# Substitutions in a minibinder against a cyclic-phosphate processing receiver domain

The target was a cyclic-phosphate processing receiver domain-containing protein from Bacillaceae.

Target sequence: MEKISVFLDDIREAPDGYVLAETMDECLNLLKNFEIEHLSLDHDLLNNTRNGTMLVEIMVSEKLFANRITIHSANSVRLRECTIP

Starting binder sequence: MPKKTIILEIESNASEEEAEEIRKEIEEALKENPSIVDVIKSMIRAVPRAKGKKKTLLRFEFEV

In silico complex, binder last:
Amino acid sequence: MEKISVFLDDIREAPDGYVLAETMDECLNLLKNFEIEHLSLDHDLLNNTRNGTMLVEIMVSEKLFANRITIHSANSVRLRECTIP
Amino acid sequence: MPKKTIILEIESNASEEEAEEIRKEIEEALKENPSIVDVIKSMIRAVPRAKGKKKTLLRFEFEV
């Protein structure tokens, strides 16, 4: 069975060797169709939506796990720091 | 069949001091919460505002 790695982020490009999912629905579809070696989840996506933990709850209820799950952070704060007067 | 272990990681721009605080929070969650959902929720809440210049990786193991 083919194993892939998934990068869930609606802003950034996926790292080399990763399949990009821009939405939670895309991420779930990949989890259902492939074995996942590494699942990297955008913290801002998980934290800023009313359904932020729903993805994880569905993963558990359907037993769709990855061998390694990372919550990665965005660097958008760096752009605001560059504008400090 | 052997137990499956999932590696859980937090990528953060936290200082070393902040990272240690986050590590303690997640370790307590791992002891108190048998559900991976609750652990991941704790991880999401524990990520501080990005202040550092350098990413720090925190790694945990969860058995399912």

All structures here were computed models, and all binding outcomes were predicted from them rather than measured.

1. We began with E to L at position 11, on the binder's first strand. The glutamate lay against target H72 and made backbone hydrogen bonds with I71 and S73. Seemingly, the variant's predicted affinity was higher than the starting design's, and it became the incumbent, the design to beat. Leucine kept the H72 contact, paired backbone to backbone with both I71 and S73, and added a backbone hydrogen bond to S76. The gain probably came from longer strand pairing.

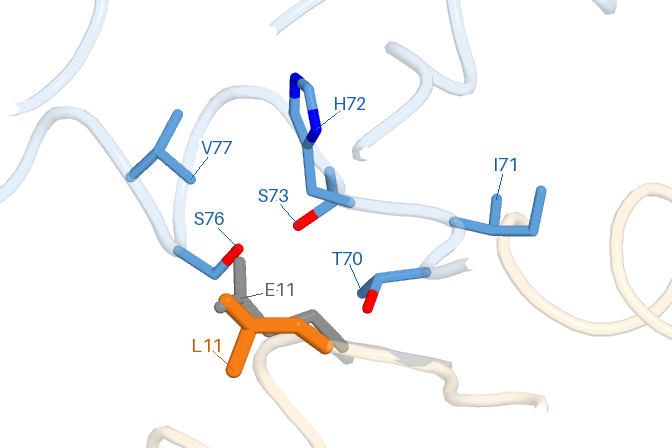
E to L at position 11 near target I71, H72, S73 and S76, with the old side chain gray, the new one orange and target residues blue. Here and below, any dashes link polar atoms that lie close in one sampled model; the text follows the consensus of the predictions, so the two can differ.

2. Next came S to A at position 12, where serine only brushed target S73 and S76. The variant's predicted affinity was roughly maintained, and the incumbent stayed. Alanine grazed the same residues and N75, suggesting that the hydroxyl had contributed little.

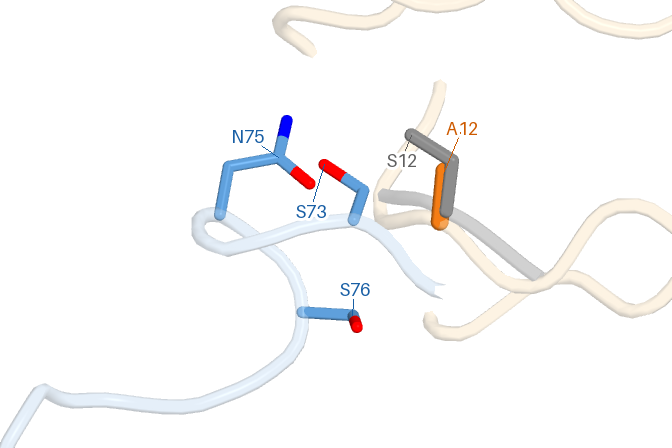
S to A at position 12, beside target S73, N75 and S76.

3. This round combined I to V at position 7, K to L at 41 and I to R at 44. Binder I7 paired with the backbone of target N67 and I69 and leaned on R68. On the binder's second helix, K41 touched target T53 and formed a salt bridge with E57, while I44 met target H43 and L46. The variant seemed, by prediction, to bind far less strongly than the incumbent and was dropped. No reliable binding arrangement emerged. Losing the salt bridge or putting a charge beside nonpolar L46 may have hurt.

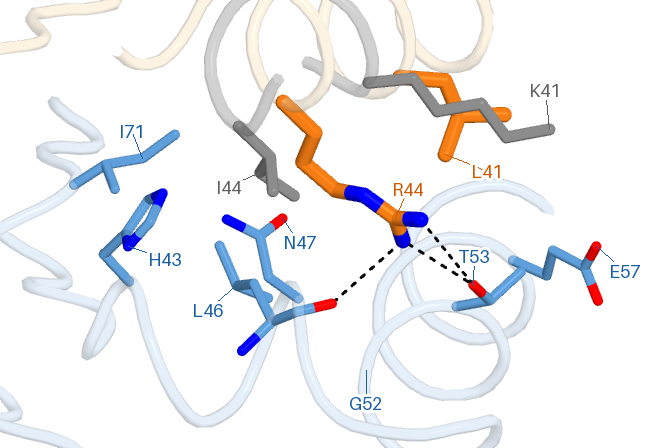
I to R at position 44 and K to L at 41, near target H43, L46, T53 and E57.

4. We turned to N to Y at position 13, K to D at 41 and K to E at 55. The old residues respectively touched target N75, engaged T53 and E57, and skimmed S76. Incorporating these substitutions was predicted to reduce affinity sharply, so the incumbent stood. The binder could not be placed with confidence. Aspartate facing target E57 could have turned attraction into repulsion, though it was never tested alone.

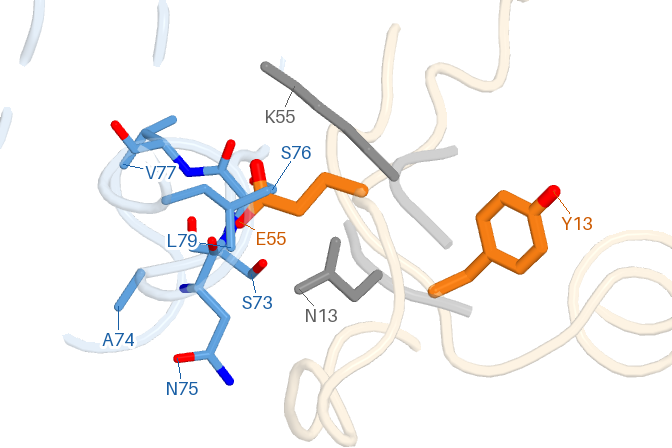
N to Y at position 13 and K to E at 55, overlaid on the incumbent's pose near target N75 and S76.

5. Here the substitutions were K to M at position 4, I to M at 10 and L to F at 11. The first two sites grazed target N67 and I71, respectively, while the leucine paired with the target backbone and rested on H72. With these changes, predicted affinity fell steeply, and none was kept. The modelled complex was too uncertain to show why, but phenylalanine may have crowded the paired strands.

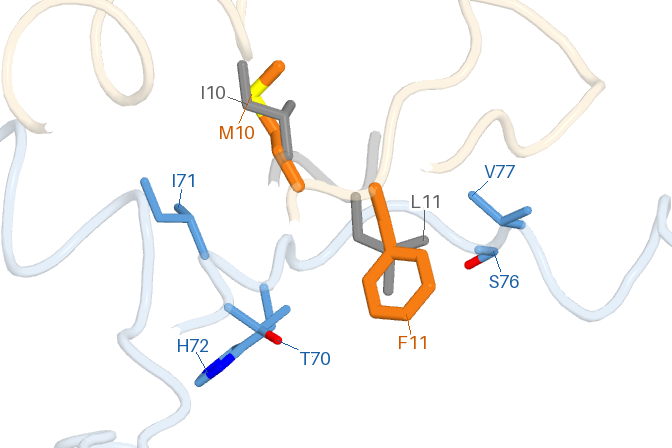
L to F at position 11 and I to M at 10, near target I71, H72 and S76.

6. We evaluated K to R at position 4, L to M at 30 and I to L at 40. The lysine brushed target N67, the leucine had no lasting target contact, and the isoleucine sat against V56. This binder was predicted to bind about as strongly as the incumbent, which remained. Binder R4 hydrogen-bonded to target N67, M30 still lacked a partner, and L40 preserved the nonpolar contact with target V56. Binder I36 and K41 also gained packing against target V60 and E57, respectively. Added contacts apparently did not guarantee a gain.

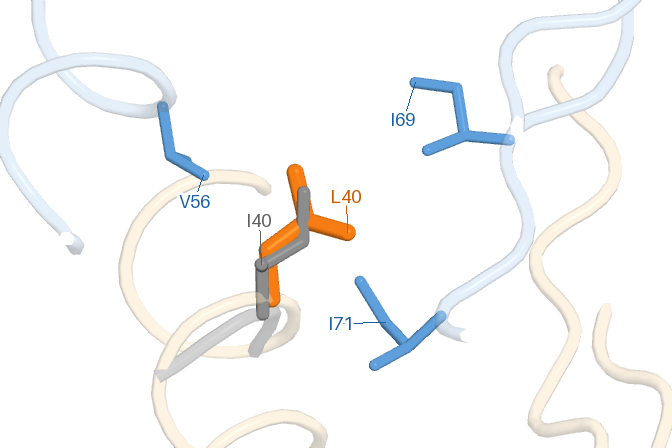
I to L at position 40, among target V56, I69 and I71.

7. Then came I to L at position 7, E to L at 9 and V to I at 47. Binder I7 and E9 both paired with the target strand and lay against its R68. The glutamate also formed a salt bridge with R68 and a hydrogen bond to T70, while the valine touched target H43. Predicted affinity was seemingly far lower than the incumbent's, and the variant was discarded. Its placement was unresolved, but leucine could not supply glutamate's polar side-chain interactions, a plausible cost.

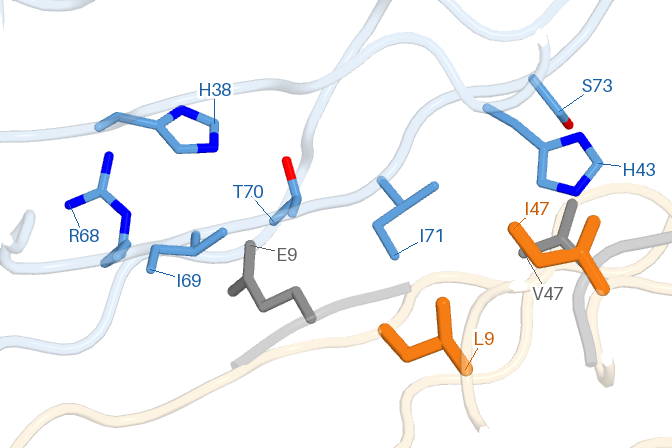
E to L at position 9 and V to I at 47, near target H43, R68 and T70.

8. This round brought I to M at position 6, I to K at 44 and V to T at 47. Binder I6 nestled against target F65 and I69, I44 met target H43 and L46, and V47 also touched that histidine. The variant's predicted affinity decreased greatly, leaving the incumbent in place. No trustworthy complex formed in the model. Making the helix's contact face more polar may have contributed.

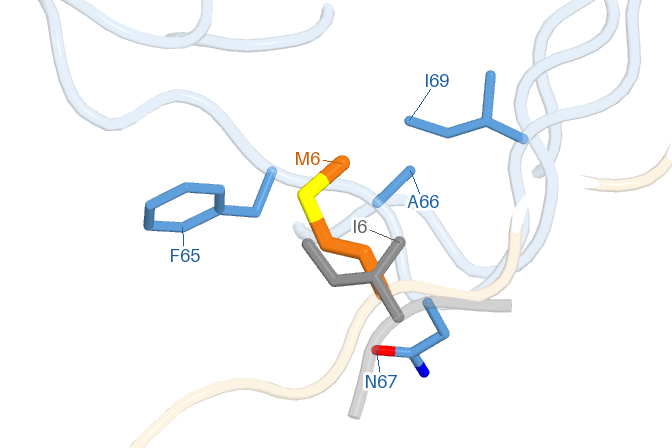
I to M at position 6, beside target F65 and I69.

9. Next were V to L at position 37, V to M at 47 and P to G at 48. Binder V37 lay against target V56, E57 and V60, and the other two against H43. It seemed from the prediction that this variant bound more strongly than the incumbent, which it replaced. Binder L37 retained target V56 and E57, G48 only skimmed target H43, and M47 spanned target H43, I71 and H72. Binder L11, I36 and I44 added packing with target S76, V60 and H43, respectively. Methionine's longer, flexible side chain offered a likely explanation, though its effect was not isolated.

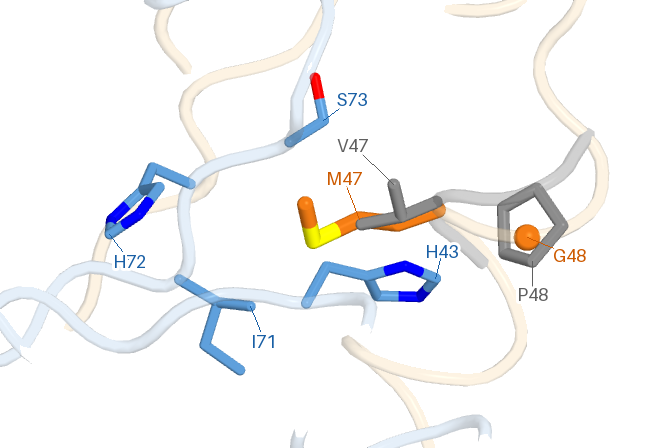
V to M at position 47 and P to G at 48, near target H43, I71 and H72.

10. We moved to E to Q at position 9, S to T at 12 and I to W at 36. The glutamate engaged target R68 and T70, the serine grazed S73 and S76, and the isoleucine rested on V60 and F65. Incorporating the set was predicted to reduce affinity heavily, and it was left behind. The binding geometry was uncertain. Either the missing negative charge or tryptophan's bulk could have mattered.

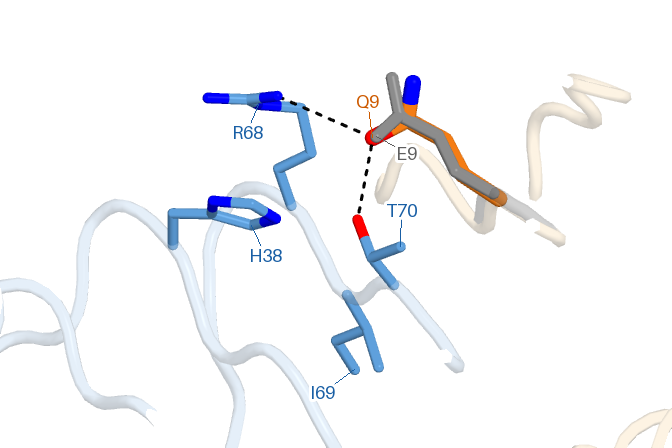
E to Q at position 9, near target H38, R68 and T70.

11. This variant carried I to R at position 7, N to S at 13 and L to V at 37. The isoleucine lay along the target strand against R68, the asparagine hydrogen-bonded to the backbone of N75, and the leucine touched V56 and E57. With these substitutions, predicted affinity fell sharply, and the incumbent held. No dependable pose was found. Since valine had been tolerated at 37 earlier, repulsion between the new arginine and target R68 was a likelier suspect.

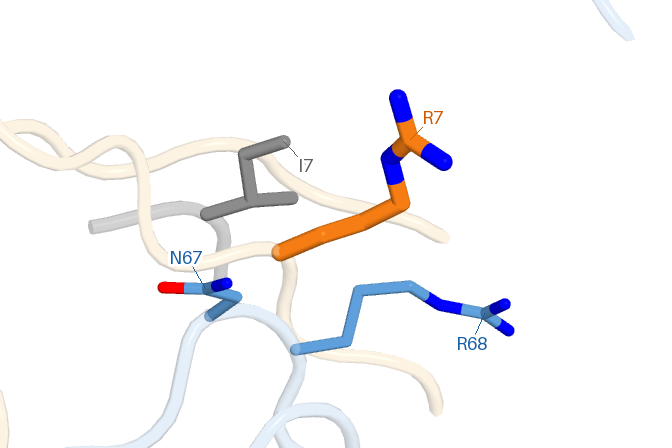
I to R at position 7, beside target N67 and R68.

12. We evaluated T to L at position 5, K to Q at 41 and M to Y at 43. In the incumbent, these sites respectively brushed target N67, touched T53 and rested on I71. This binder was predicted to bind far more weakly and was set aside. Its contacts could not be established, though a rigid tyrosine ring might have fitted poorly where methionine could bend.

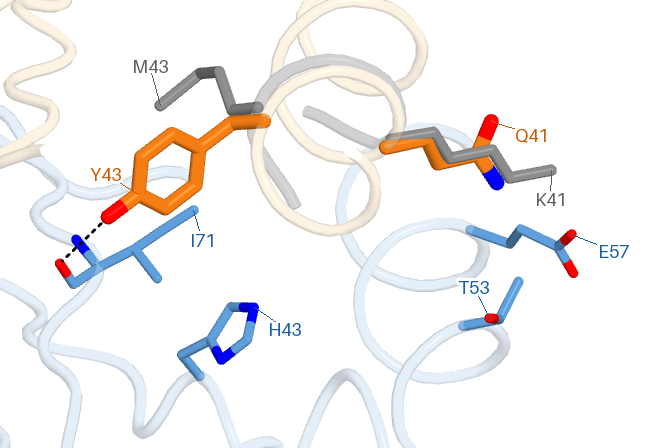
K to Q at position 41 and M to Y at 43, near target T53, E57 and I71.

13. Then came K to R at position 4, E to S at 9 and L to S at 11. The lysine grazed target N67, the glutamate engaged R68 and T70, and the leucine lay against H72 and S76. Seemingly, predicted affinity was much lower, so the incumbent continued. Both serines preserved the backbone pairing and hydrogen-bonded to the target, at T70 and S76, but position 9 lost its salt bridge and packing with R68. Binder R4 had no lasting contact, K41 lost target T53, and binder V64 gained target F65. Backbone pairing apparently could not compensate for the side chains removed.

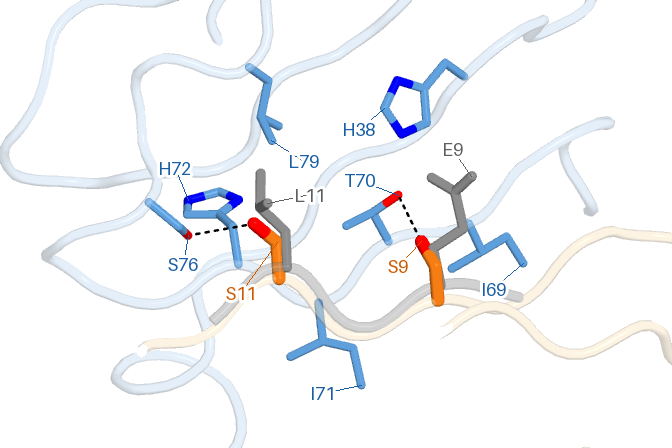
L to S at position 11 and E to S at 9, near target T70, H72 and S76.

14. This round joined I to L at position 6, L to M at 8 and I to K at 40. The old side chains together covered target F65, I69 and V56. The variant's predicted affinity decreased drastically, and it was not retained. The model gave no convincing placement. Burying lysine against this hydrophobic patch could have been costly, as could reshaping the strand's side chains.

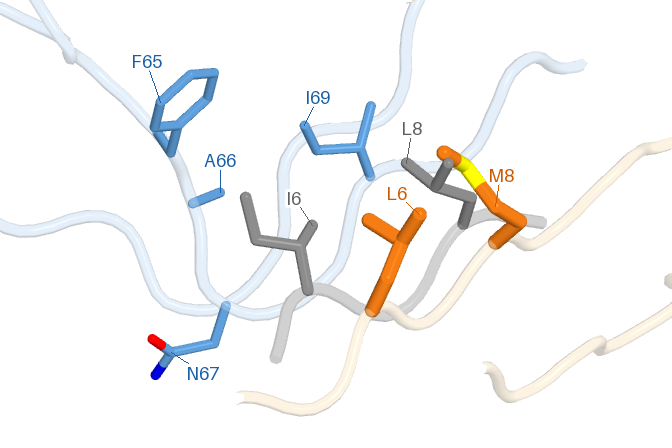
I to L at position 6 and L to M at 8, overlaid on the incumbent's pose near target F65 and I69.

15. Next were M to G at position 1, K to R at 4 and S to A at 12. The methionine had no persistent target contact, the lysine skimmed target N67, and the serine brushed S73 and S76. This variant seemed, in prediction, to bind far more strongly, and it became the incumbent. Arginine hydrogen-bonded to target N67, while the other sites' contacts were unchanged. That bond had also appeared in round 6 without a gain, and alanine alone had been neutral in round 2, so the contacts did not explain so large an improvement.

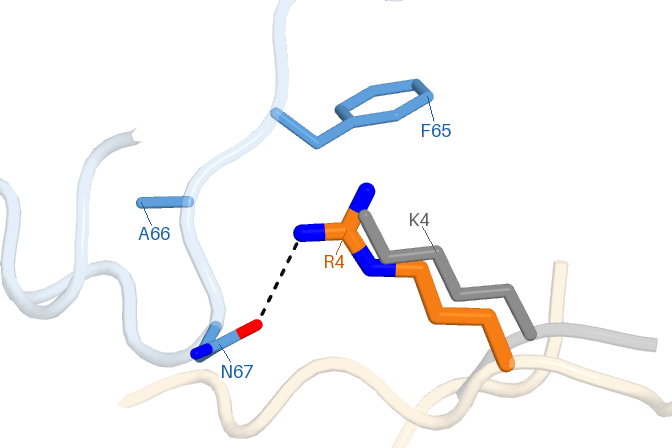
K to R at position 4, near target F65, A66 and N67.

16. We then tried E to F at position 9, where glutamate formed its salt bridge with target R68 and hydrogen bond to T70. Incorporating phenylalanine was predicted to reduce affinity severely, and glutamate stayed. The variant had no well-defined bound position. This single substitution isolated position 9, suggesting that the site favored a charged, hydrogen-bonding partner over a nonpolar ring.

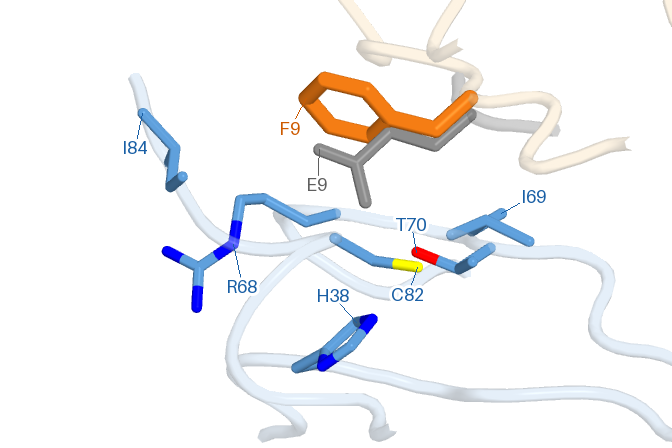
E to F at position 9, near target H38, R68 and T70.

17. This round combined I to Y at position 7, E to W at 9 and R to I at 59. All three old residues neighbored target R68: isoleucine leaned on it, glutamate formed a salt bridge with it, and arginine placed a like charge nearby. With these substitutions, predicted affinity fell a long way, and the incumbent remained. Backbone pairing survived, tyrosine touched target R68, tryptophan covered H38, R68 and T70, and the like charge was gone. However, position 9 lost its salt bridge and T70 hydrogen bond, and binder K41 lost its salt bridge with target E57. Binder I36 and M47 also lost target V60 and S73, respectively. Aromatic packing apparently did not offset these losses.

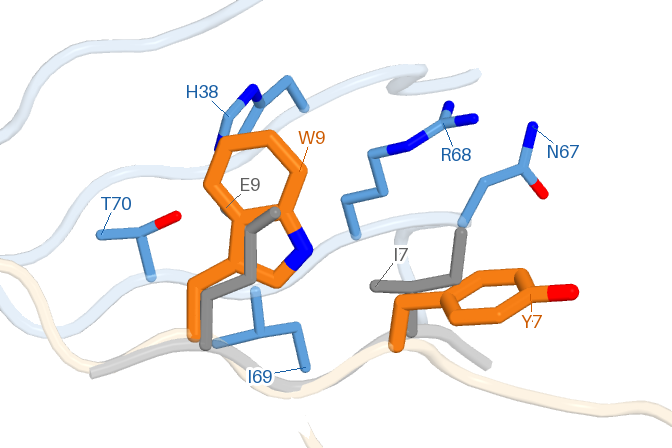
E to W at position 9 and I to Y at 7, near target H38, R68 and T70.

The best design came from round 15 and was predicted to bind far more strongly than the start. It carried M to G at position 1, K to R at 4, E to L at 11, S to A at 12, V to L at 37, V to M at 47 and P to G at 48.

Final binder sequence: GPKRTIILEILANASEEEAEEIRKEIEEALKENPSILDVIKSMIRAMGRAKGKKKTLLRFEFEV

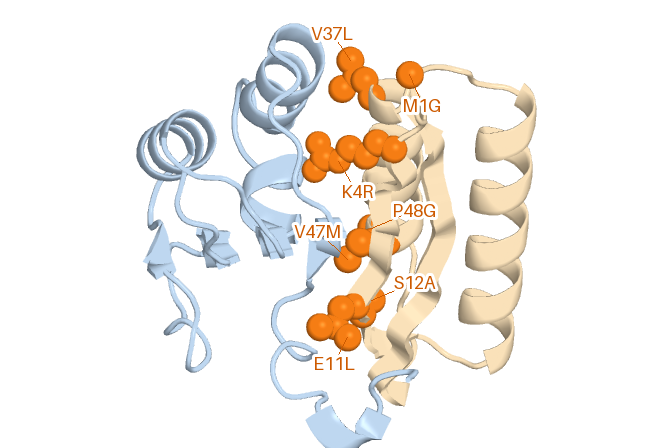
The final complex, with the target pale blue, the binder pale orange and side chains that differed from the start as orange spheres.

What did this target want? The predictions favored a binder strand whose positions 7, 9 and 11 paired with the target backbone from N67 to S73. Single substitutions supported leucine over glutamate at 11, against target H72, and glutamate at 9, facing target R68 and T70. Every variant lacking that glutamate fared far worse.

With less direct evidence, the predictions favored hydrophobic side chains at binder positions 6, 8, 36, 37 and 40, over target V56, V60, F65 and I69, and at 43, 44 and 47, around target H43, L46 and I71. Methionine at 47, lysine at 41 near target E57, and arginine at 4 near target N67 belonged to the best combination, although none was tested alone. The predictions disfavored variants that put charges on the hydrophobic face, set new like charges beside target E57 or R68, or introduced bulky aromatic rings at the interface.